Scientist: The target is a protein from the SAR86 cluster containing a C-type lysozyme inhibitor domain, and the binder is a nanobody.

The target sequence, possibly just one domain, is MKIKLLTLMVSTPFFINATEIICAGQGNQGELIAIELNYFEAKKEVQIDDMLYPIQIDNKFAIAWSNTADGVDFVNILSKINGSLQVIMNDEEGNQNLRASLQCVEAKKALF

The starting nanobody is EVQLVESGGGLVQAGGSLRLSCVASGITNLSVFMAWYRQPPGNERDWVATIYNDLIDYADSVKGRFTVSRDNAKNTLYLQMNSLEPEDTATYYCWDFVRQIWGQGTLVTVSS

In silico complex, binder last:
């Protein structure tokens, strides 16, 4: 009987690298909006607050995902080229309304 | 009542070419973020190409053979498929990411 030496690997913690991103700007009513998100590239997920959203598009130009809040459907397009985050609402008639256009930066470049 | 309708599929010999069309109705403009997907028989949908504004990205398996273009006057997204291989046999779908809608699909069969 061949004994496989299955080395019981000591469970090493898997560090899932996240890119912390801070976005800020104005919504379509002039209100100030700030969003802190974590981009998990390997898992293809975006975390905002306690919510995880699967990334539907992740290419060399952008990451994009969708969500529903208060019965309203949103799509979110974060440009890798210029750092803009466009938040778009769709109404029931198929009209697209820009909810917010935010500017984003990676948080690891903070002065402190 | 926004709809995407694909057309142009059919039977073609390996090495041949087809052009698929995706016509958007019920709207005046194509969305800034659209894609082509395909579903080979008995398999999951696979990404083919994405267009974001004027930026286009392709799956490695089709790069150099497939070309995406749009005609805004006709509300039409195109997929030009050249040097077709039997592995390109699939139902091809147009996807409007911003509106979160799919077309009905058009079948492409590439015979050897």
């Amino acid at each position: 009987m061949k004994i496989k030496l299955l080395t019981l690997m000591v469970s090493t913690p898997f560090f899932i690298n996240a890119t912390e991103i801070i976005c800020a700007g104005q919504g379509n009513q002039g209100e100030l909006i700030a969003i802190e998100l974590n981009y998990f590239e390997a898992k293809k997920e975006v975390q905002i607050d306690d919510m995880l959203y699967p990334i539907q598009i992740d290419n060399k130009f952008a990451i994009a995902w969708s969500n529903t809040a208060d019965g309203v459907d949103f799509v979110n397009i974060l440009s890798k080229i210029n750092g803009s985050l466009q938040v778009i609402m769709n109404d029931e008639e198929g009209n697209q309304n820009l909810r917010a256009s935010l500017q984003c930066v990676e948080a690891k470049k903070a002065l402190f | 009542e926004v709809q995407l309708v694909e057309s142009g599929g059919g039977l073609v010999q390996a090495g041949g070419s087809l052009r698929l069309s995706c016509v958007a109705s019920g709207i005046t403009n194509l969305s800034v973020f659209m894609a082509w997907y395909r579903q080979p028989p008995g398999n999951e949908r696979d990404w083919v190409a994405t267009i974001y504004n004027d930026l286009i990205d392709y799956a490695d398996s089709v790069k150099g053979r497939f070309t995406v273009s749009r005609d805004n006057a006709k509300n039409t997204l195109y997929l030009q498929m050249n040097s077709l291989e039997p592995e390109d046999t699939a139902t091809y779908y147009c996807w409007d990411f911003v509106r979160q809608i799919w077309g009905q699909g058009t079948l492409v069969t590439v015979s050897s």

What is the site like?

Colleague: It is mostly strands, with some loop residues, and mixes hydrophobic and polar side chains. Every structure and shift in binding here is computed, with nothing measured. Nanobody numbering simply runs along the chain, and the starting design has no reliable pose.

Scientist: What does changing the binder's valine 98 to proline, in CDR3, do?

Colleague: Predicted stability stays about the same. Neither version docks convincingly, so there are no contacts to compare, and the start remains the running best.

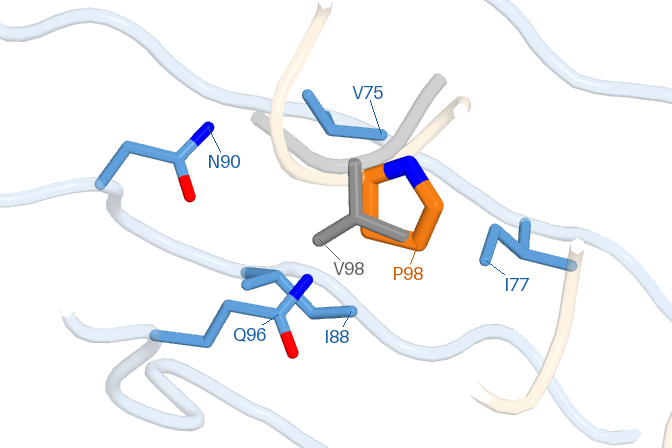
Valine 98 to proline near the target's Ile88, Asn90 and Gln96, with the old side chain gray, the new one orange and target residues blue. In every panel, a dashed line is a polar contact in that particular model; a bond that most other predictions lack is treated as absent in the text.

Scientist: And aspartate 96 to glutamate, in the same loop?

Colleague: That is predicted to destabilize the complex. The charge is preserved on a longer side chain, but with both poses uncertain, contacts offer no explanation. Asp96 stays.

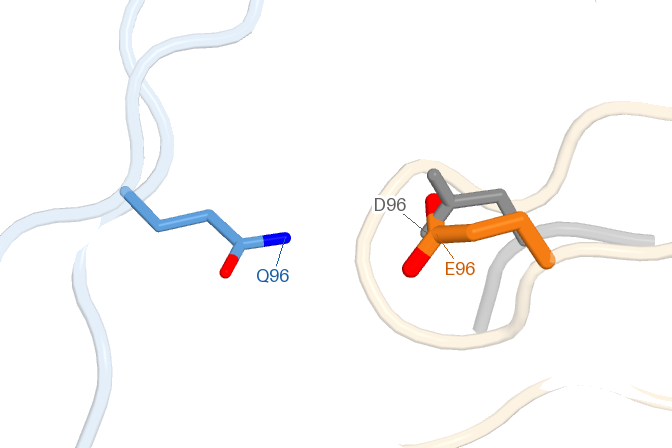
Aspartate 96 to glutamate beside the target's Gln96.

Scientist: What about its neighbor, phenylalanine 97 to tyrosine?

Colleague: This candidate is predicted to stabilize the complex and becomes the running best. A credible pose emerges, with Tyr97 lying against the target's Gln56, Ile57, Ala64 and Val75 and hydrogen bonding to Gln56 and the Trp65 backbone. Tyrosine adds only a hydroxyl, which probably anchors the ring where the hydrophobic surface meets polar groups.

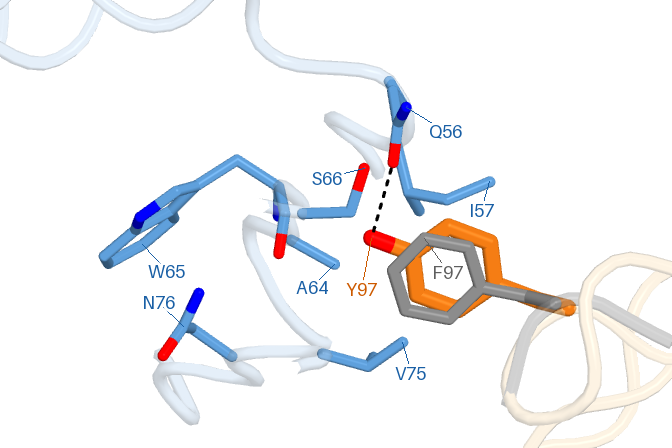
Phenylalanine 97 to tyrosine among the target's Gln56, Ile57, Ala64, Trp65 and Val75.

Scientist: With Tyr97 in place, how does valine 98 to proline fare?

Colleague: Now the change is predicted to stabilize the complex, and it joins the running best. Valine's packing against the target's Ile88 and Gln96 goes, while the backbone hydrogen bond to Asn90 remains. The binder's Leu55 also reaches Ile81, and Tyr97 reaches Ile77. Proline restricts the backbone, so it may hold CDR3 in a shape that pays off once Tyr97 is anchored.

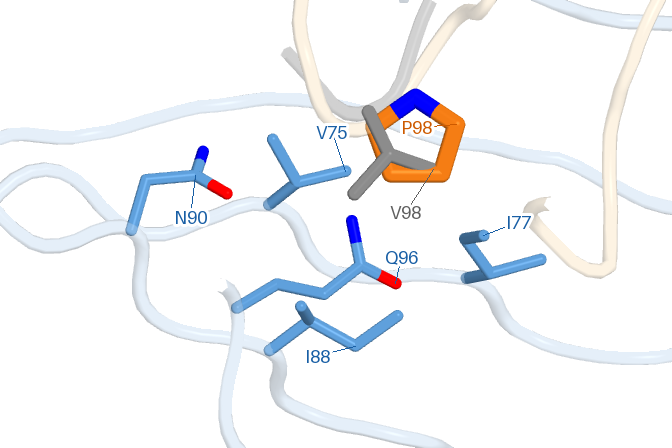
Valine 98 to proline in the Tyr97 design, near the target's Ile88, Asn90 and Gln96.

Scientist: Does tryptophan 95 to tyrosine, in CDR3, matter?

Colleague: It is predicted to destabilize the complex greatly, so Trp95 stays. Tryptophan rests on the target's Ile57, whereas tyrosine finds no lasting partner. New contacts form elsewhere, but the binder's Tyr52 leaves Ala62 and Ile77, and Tyr97 loses its bond to Gln56. The larger ring seems to support the surrounding interface.

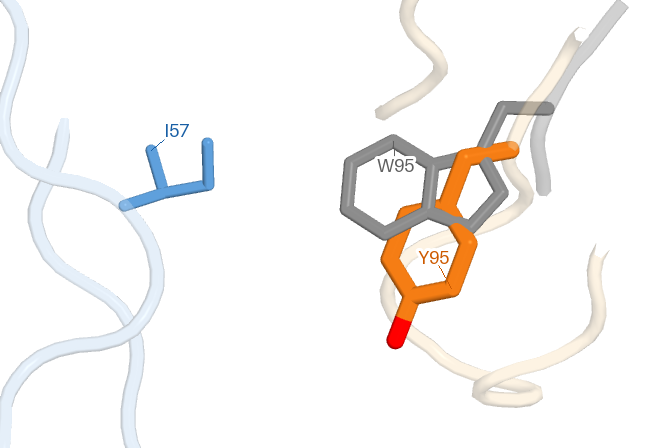
Tryptophan 95 to tyrosine beside the target's Ile57.

Scientist: How about proline 98 to leucine?

Colleague: Strong destabilization is predicted, and proline is retained. Where Pro98 has a backbone bond to the target's Asn90, the leucine candidate has no dependable pose at all. Extra bulk and a freer backbone could both contribute.

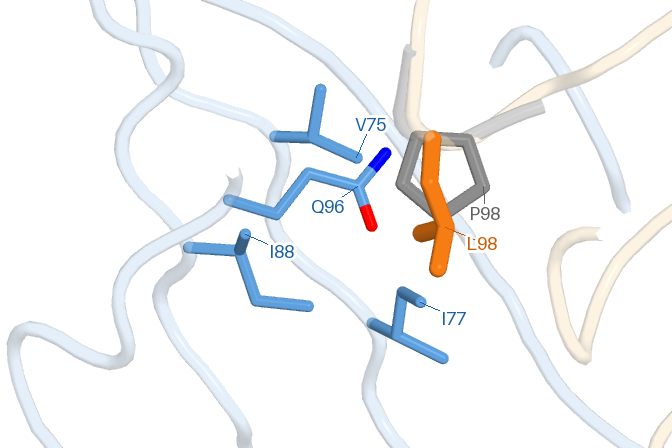
Proline 98 to leucine near the target's Val75, Ile77, Ile88 and Gln96.

Scientist: Over in CDR1, what does glycine 26 to alanine do?

Colleague: It leaves predicted stability essentially unchanged. Neither residue keeps in touch with the target, so the added methyl presumably has nothing to act on. Glycine stays.

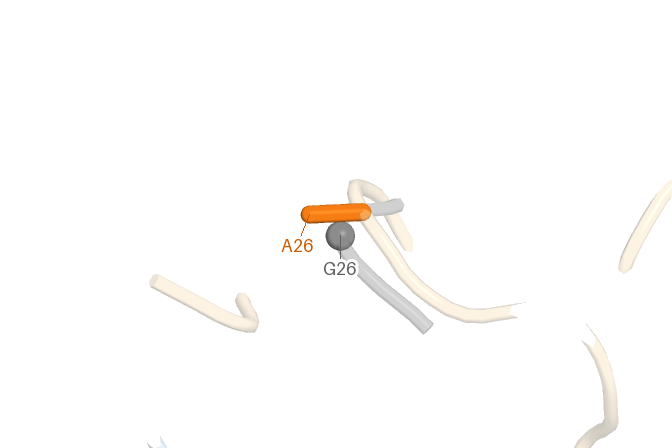
Glycine 26 to alanine, with no target residue near enough to draw.

Scientist: And proline 98 to tyrosine?

Colleague: That is predicted to destabilize the complex severely and is set aside. The pose, with its bond to the target's Asn90, can no longer be trusted. As with leucine, a large side chain appears ill suited to this spot.

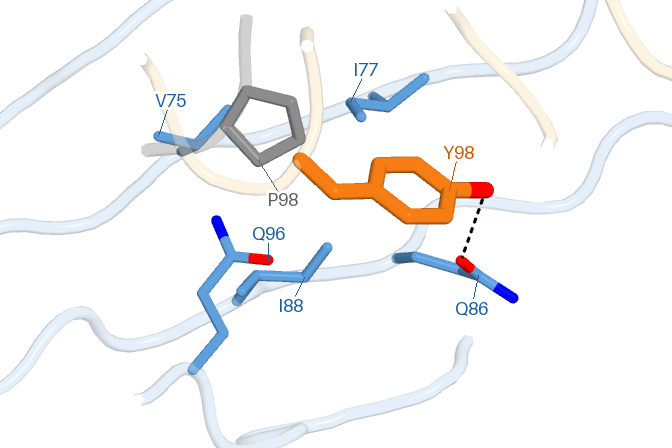
Proline 98 to tyrosine near the target's Ile77, Gln86, Ile88 and Gln96.

Scientist: What happens with phenylalanine 33 to tyrosine, in CDR1?

Colleague: It is predicted to stabilize the complex greatly, giving a new running best. Phenylalanine touches the target's Ile57 and Ile77. Tyrosine keeps Ile57, gives up Ile77 and hydrogen bonds to Asn59. The likely advantage is a ring that covers a hydrophobic side chain while its hydroxyl pairs with a nearby amide.

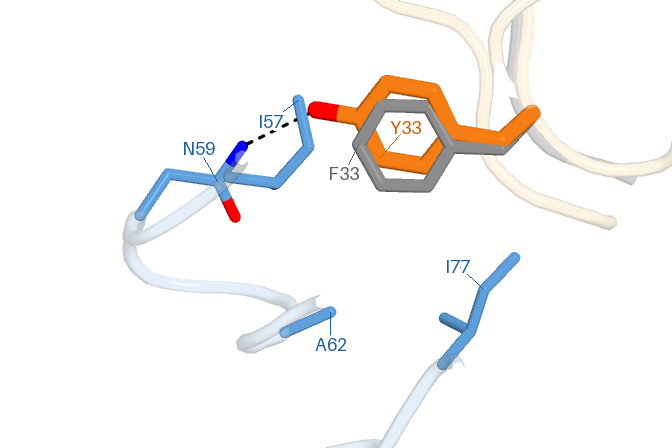
Phenylalanine 33 to tyrosine near the target's Ile57, Asn59, Ala62 and Ile77.

Scientist: What about aspartate 96 to serine?

Colleague: The prediction is a large destabilization, so aspartate remains. Neither residue has a persistent target contact, yet the binder's Ser31 loses its hydrogen bond to the target's Gln96, while the binder's Gln100 gains one to Gln56. Asp96 may act indirectly, by organizing the nanobody's loops.

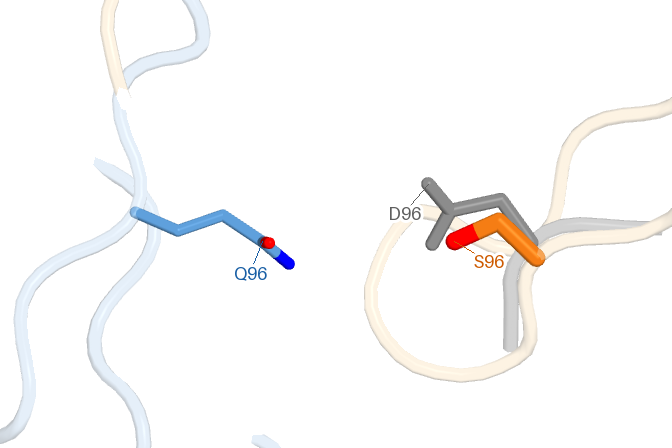
Aspartate 96 to serine beside the target's Gln96.

Scientist: How does tyrosine 97 to valine turn out?

Colleague: It is predicted to destabilize the complex sharply and is dropped. Of tyrosine's partners on the target, valine keeps only Ile57, and it cannot make the hydroxyl's bonds. The binder's Tyr52 also loses Ala62, Ile77 and Ser79. Added contacts from the binder's Tyr33 and Thr50 apparently cannot compensate.

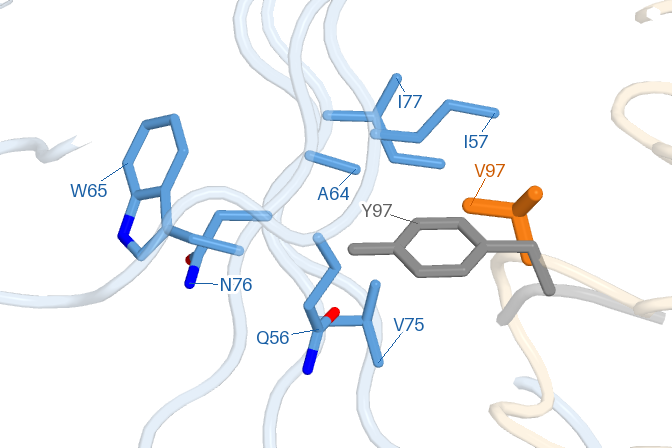
Tyrosine 97 to valine among the target's Gln56, Ile57, Ala64, Val75 and Ile77.

Scientist: And tyrosine 97 to tryptophan?

Colleague: This too is predicted to destabilize the complex greatly, so Tyr97 stays. Tryptophan covers the same target residues, but the hydrogen bonds to Gln56 and the Trp65 backbone vanish. Together with phenylalanine and valine, this suggests that packing is insufficient without a well-placed hydroxyl.

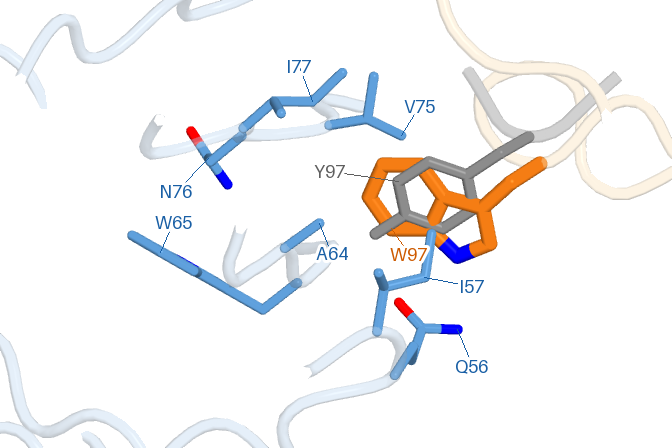
Tyrosine 97 to tryptophan among the target's Gln56, Ile57, Ala64, Trp65 and Val75.

Scientist: In CDR2, what comes of aspartate 57 to tyrosine?

Colleague: The change is predicted to destabilize the complex and is not kept. Aspartate sits against the target's Lys60 and Phe61, forming a salt bridge with the lysine. Tyrosine retains just Phe61, which the binder's Tyr52 and Leu55 no longer touch. Despite gains elsewhere, a neutral ring seems a poor trade for the charge pair.

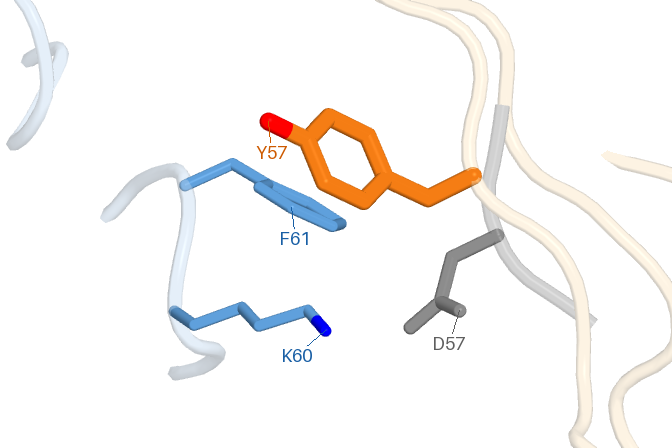
Aspartate 57 to tyrosine beside the target's Lys60 and Phe61.

Scientist: What does aspartate 96 to leucine do?

Colleague: The complex is predicted to be heavily destabilized, so Asp96 stays. Leucine merely grazes the target's Gln96. As with serine, the binder's Gln100 gains a bond and Ser31 loses one. Its Val2 also leaves Gly94, and Pro98 loses the bond to Asn90. Since glutamate fares poorly too, aspartate's length may matter along with its charge.

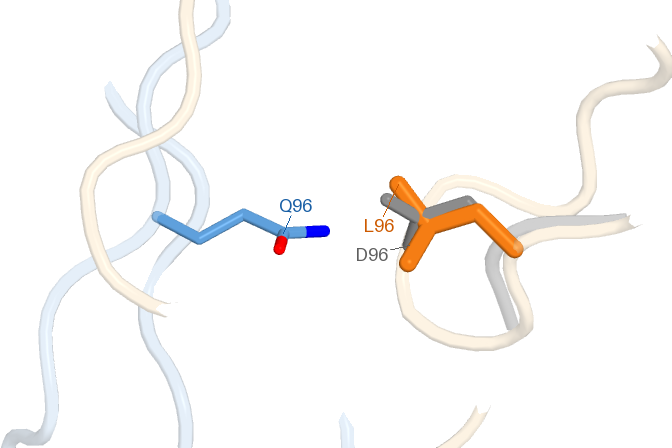
Aspartate 96 to leucine beside the target's Gln96.

Scientist: How about proline 98 to alanine?

Colleague: Alanine is predicted to destabilize the complex, and proline remains. The backbone bond to the target's Asn90 survives, but the packing that Pro98 makes with Ile88 in the running best is lost. A small residue seems to fit, while lacking proline's rigidity and reach.

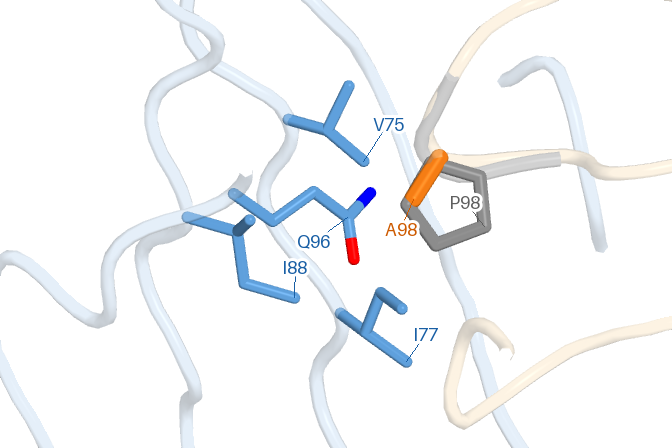
Proline 98 to alanine near the target's Val75, Ile77, Ile88 and Gln96.

Scientist: And tyrosine 33 to arginine?

Colleague: A major destabilization is predicted, so tyrosine stays. Tyr33 engages the target's Ile57 and Asn59, whereas the arginine candidate has no trustworthy pose. A flexible, charged side chain probably cannot replace a ring on this largely hydrophobic patch.

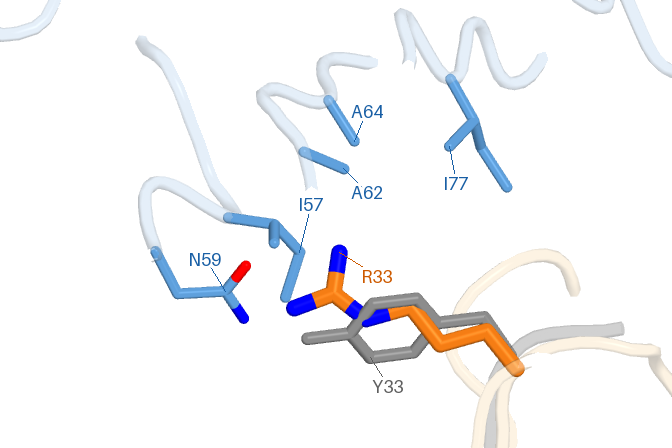
Tyrosine 33 to arginine, overlaid on the earlier design's pose, near the target's Ile57, Asn59, Ala62 and Ile77.

Scientist: Which design is best overall?

Colleague: The one combining phenylalanine 97 to tyrosine, valine 98 to proline and phenylalanine 33 to tyrosine. It is predicted to form a far more stable complex than the start, with a confidently modelled interface.

Its sequence is EVQLVESGGGLVQAGGSLRLSCVASGITNLSVYMAWYRQPPGNERDWVATIYNDLIDYADSVKGRFTVSRDNAKNTLYLQMNSLEPEDTATYYCWDYPRQIWGQGTLVTVSS

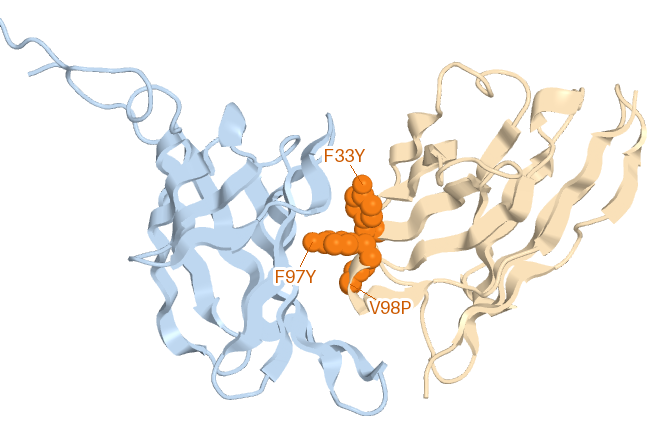
The whole final complex, with the target pale blue, the binder pale orange and side chains that differ from the start as orange spheres.

Scientist: So what does this target want from a binder?

Colleague: The predictions favor aromatic rings around the target's Ile57: tryptophan at binder position 95, and tyrosines at 33 and 97 that also hydrogen bond to Asn59, Gln56 and the Trp65 backbone. They prefer compact, rigid proline at 98, aspartate at 57 facing Lys60, and aspartate at 96, apparently for indirect support. The binder's Tyr52 and Leu55 cover Phe61, and its Val2, Ser31 and Arg99 engage Gly94 or Gln96, though no candidate changes these. The predictions argue against bulk at 98, a smaller ring at 95, arginine at 33, losing the hydroxyl at 97, and replacing either aspartate.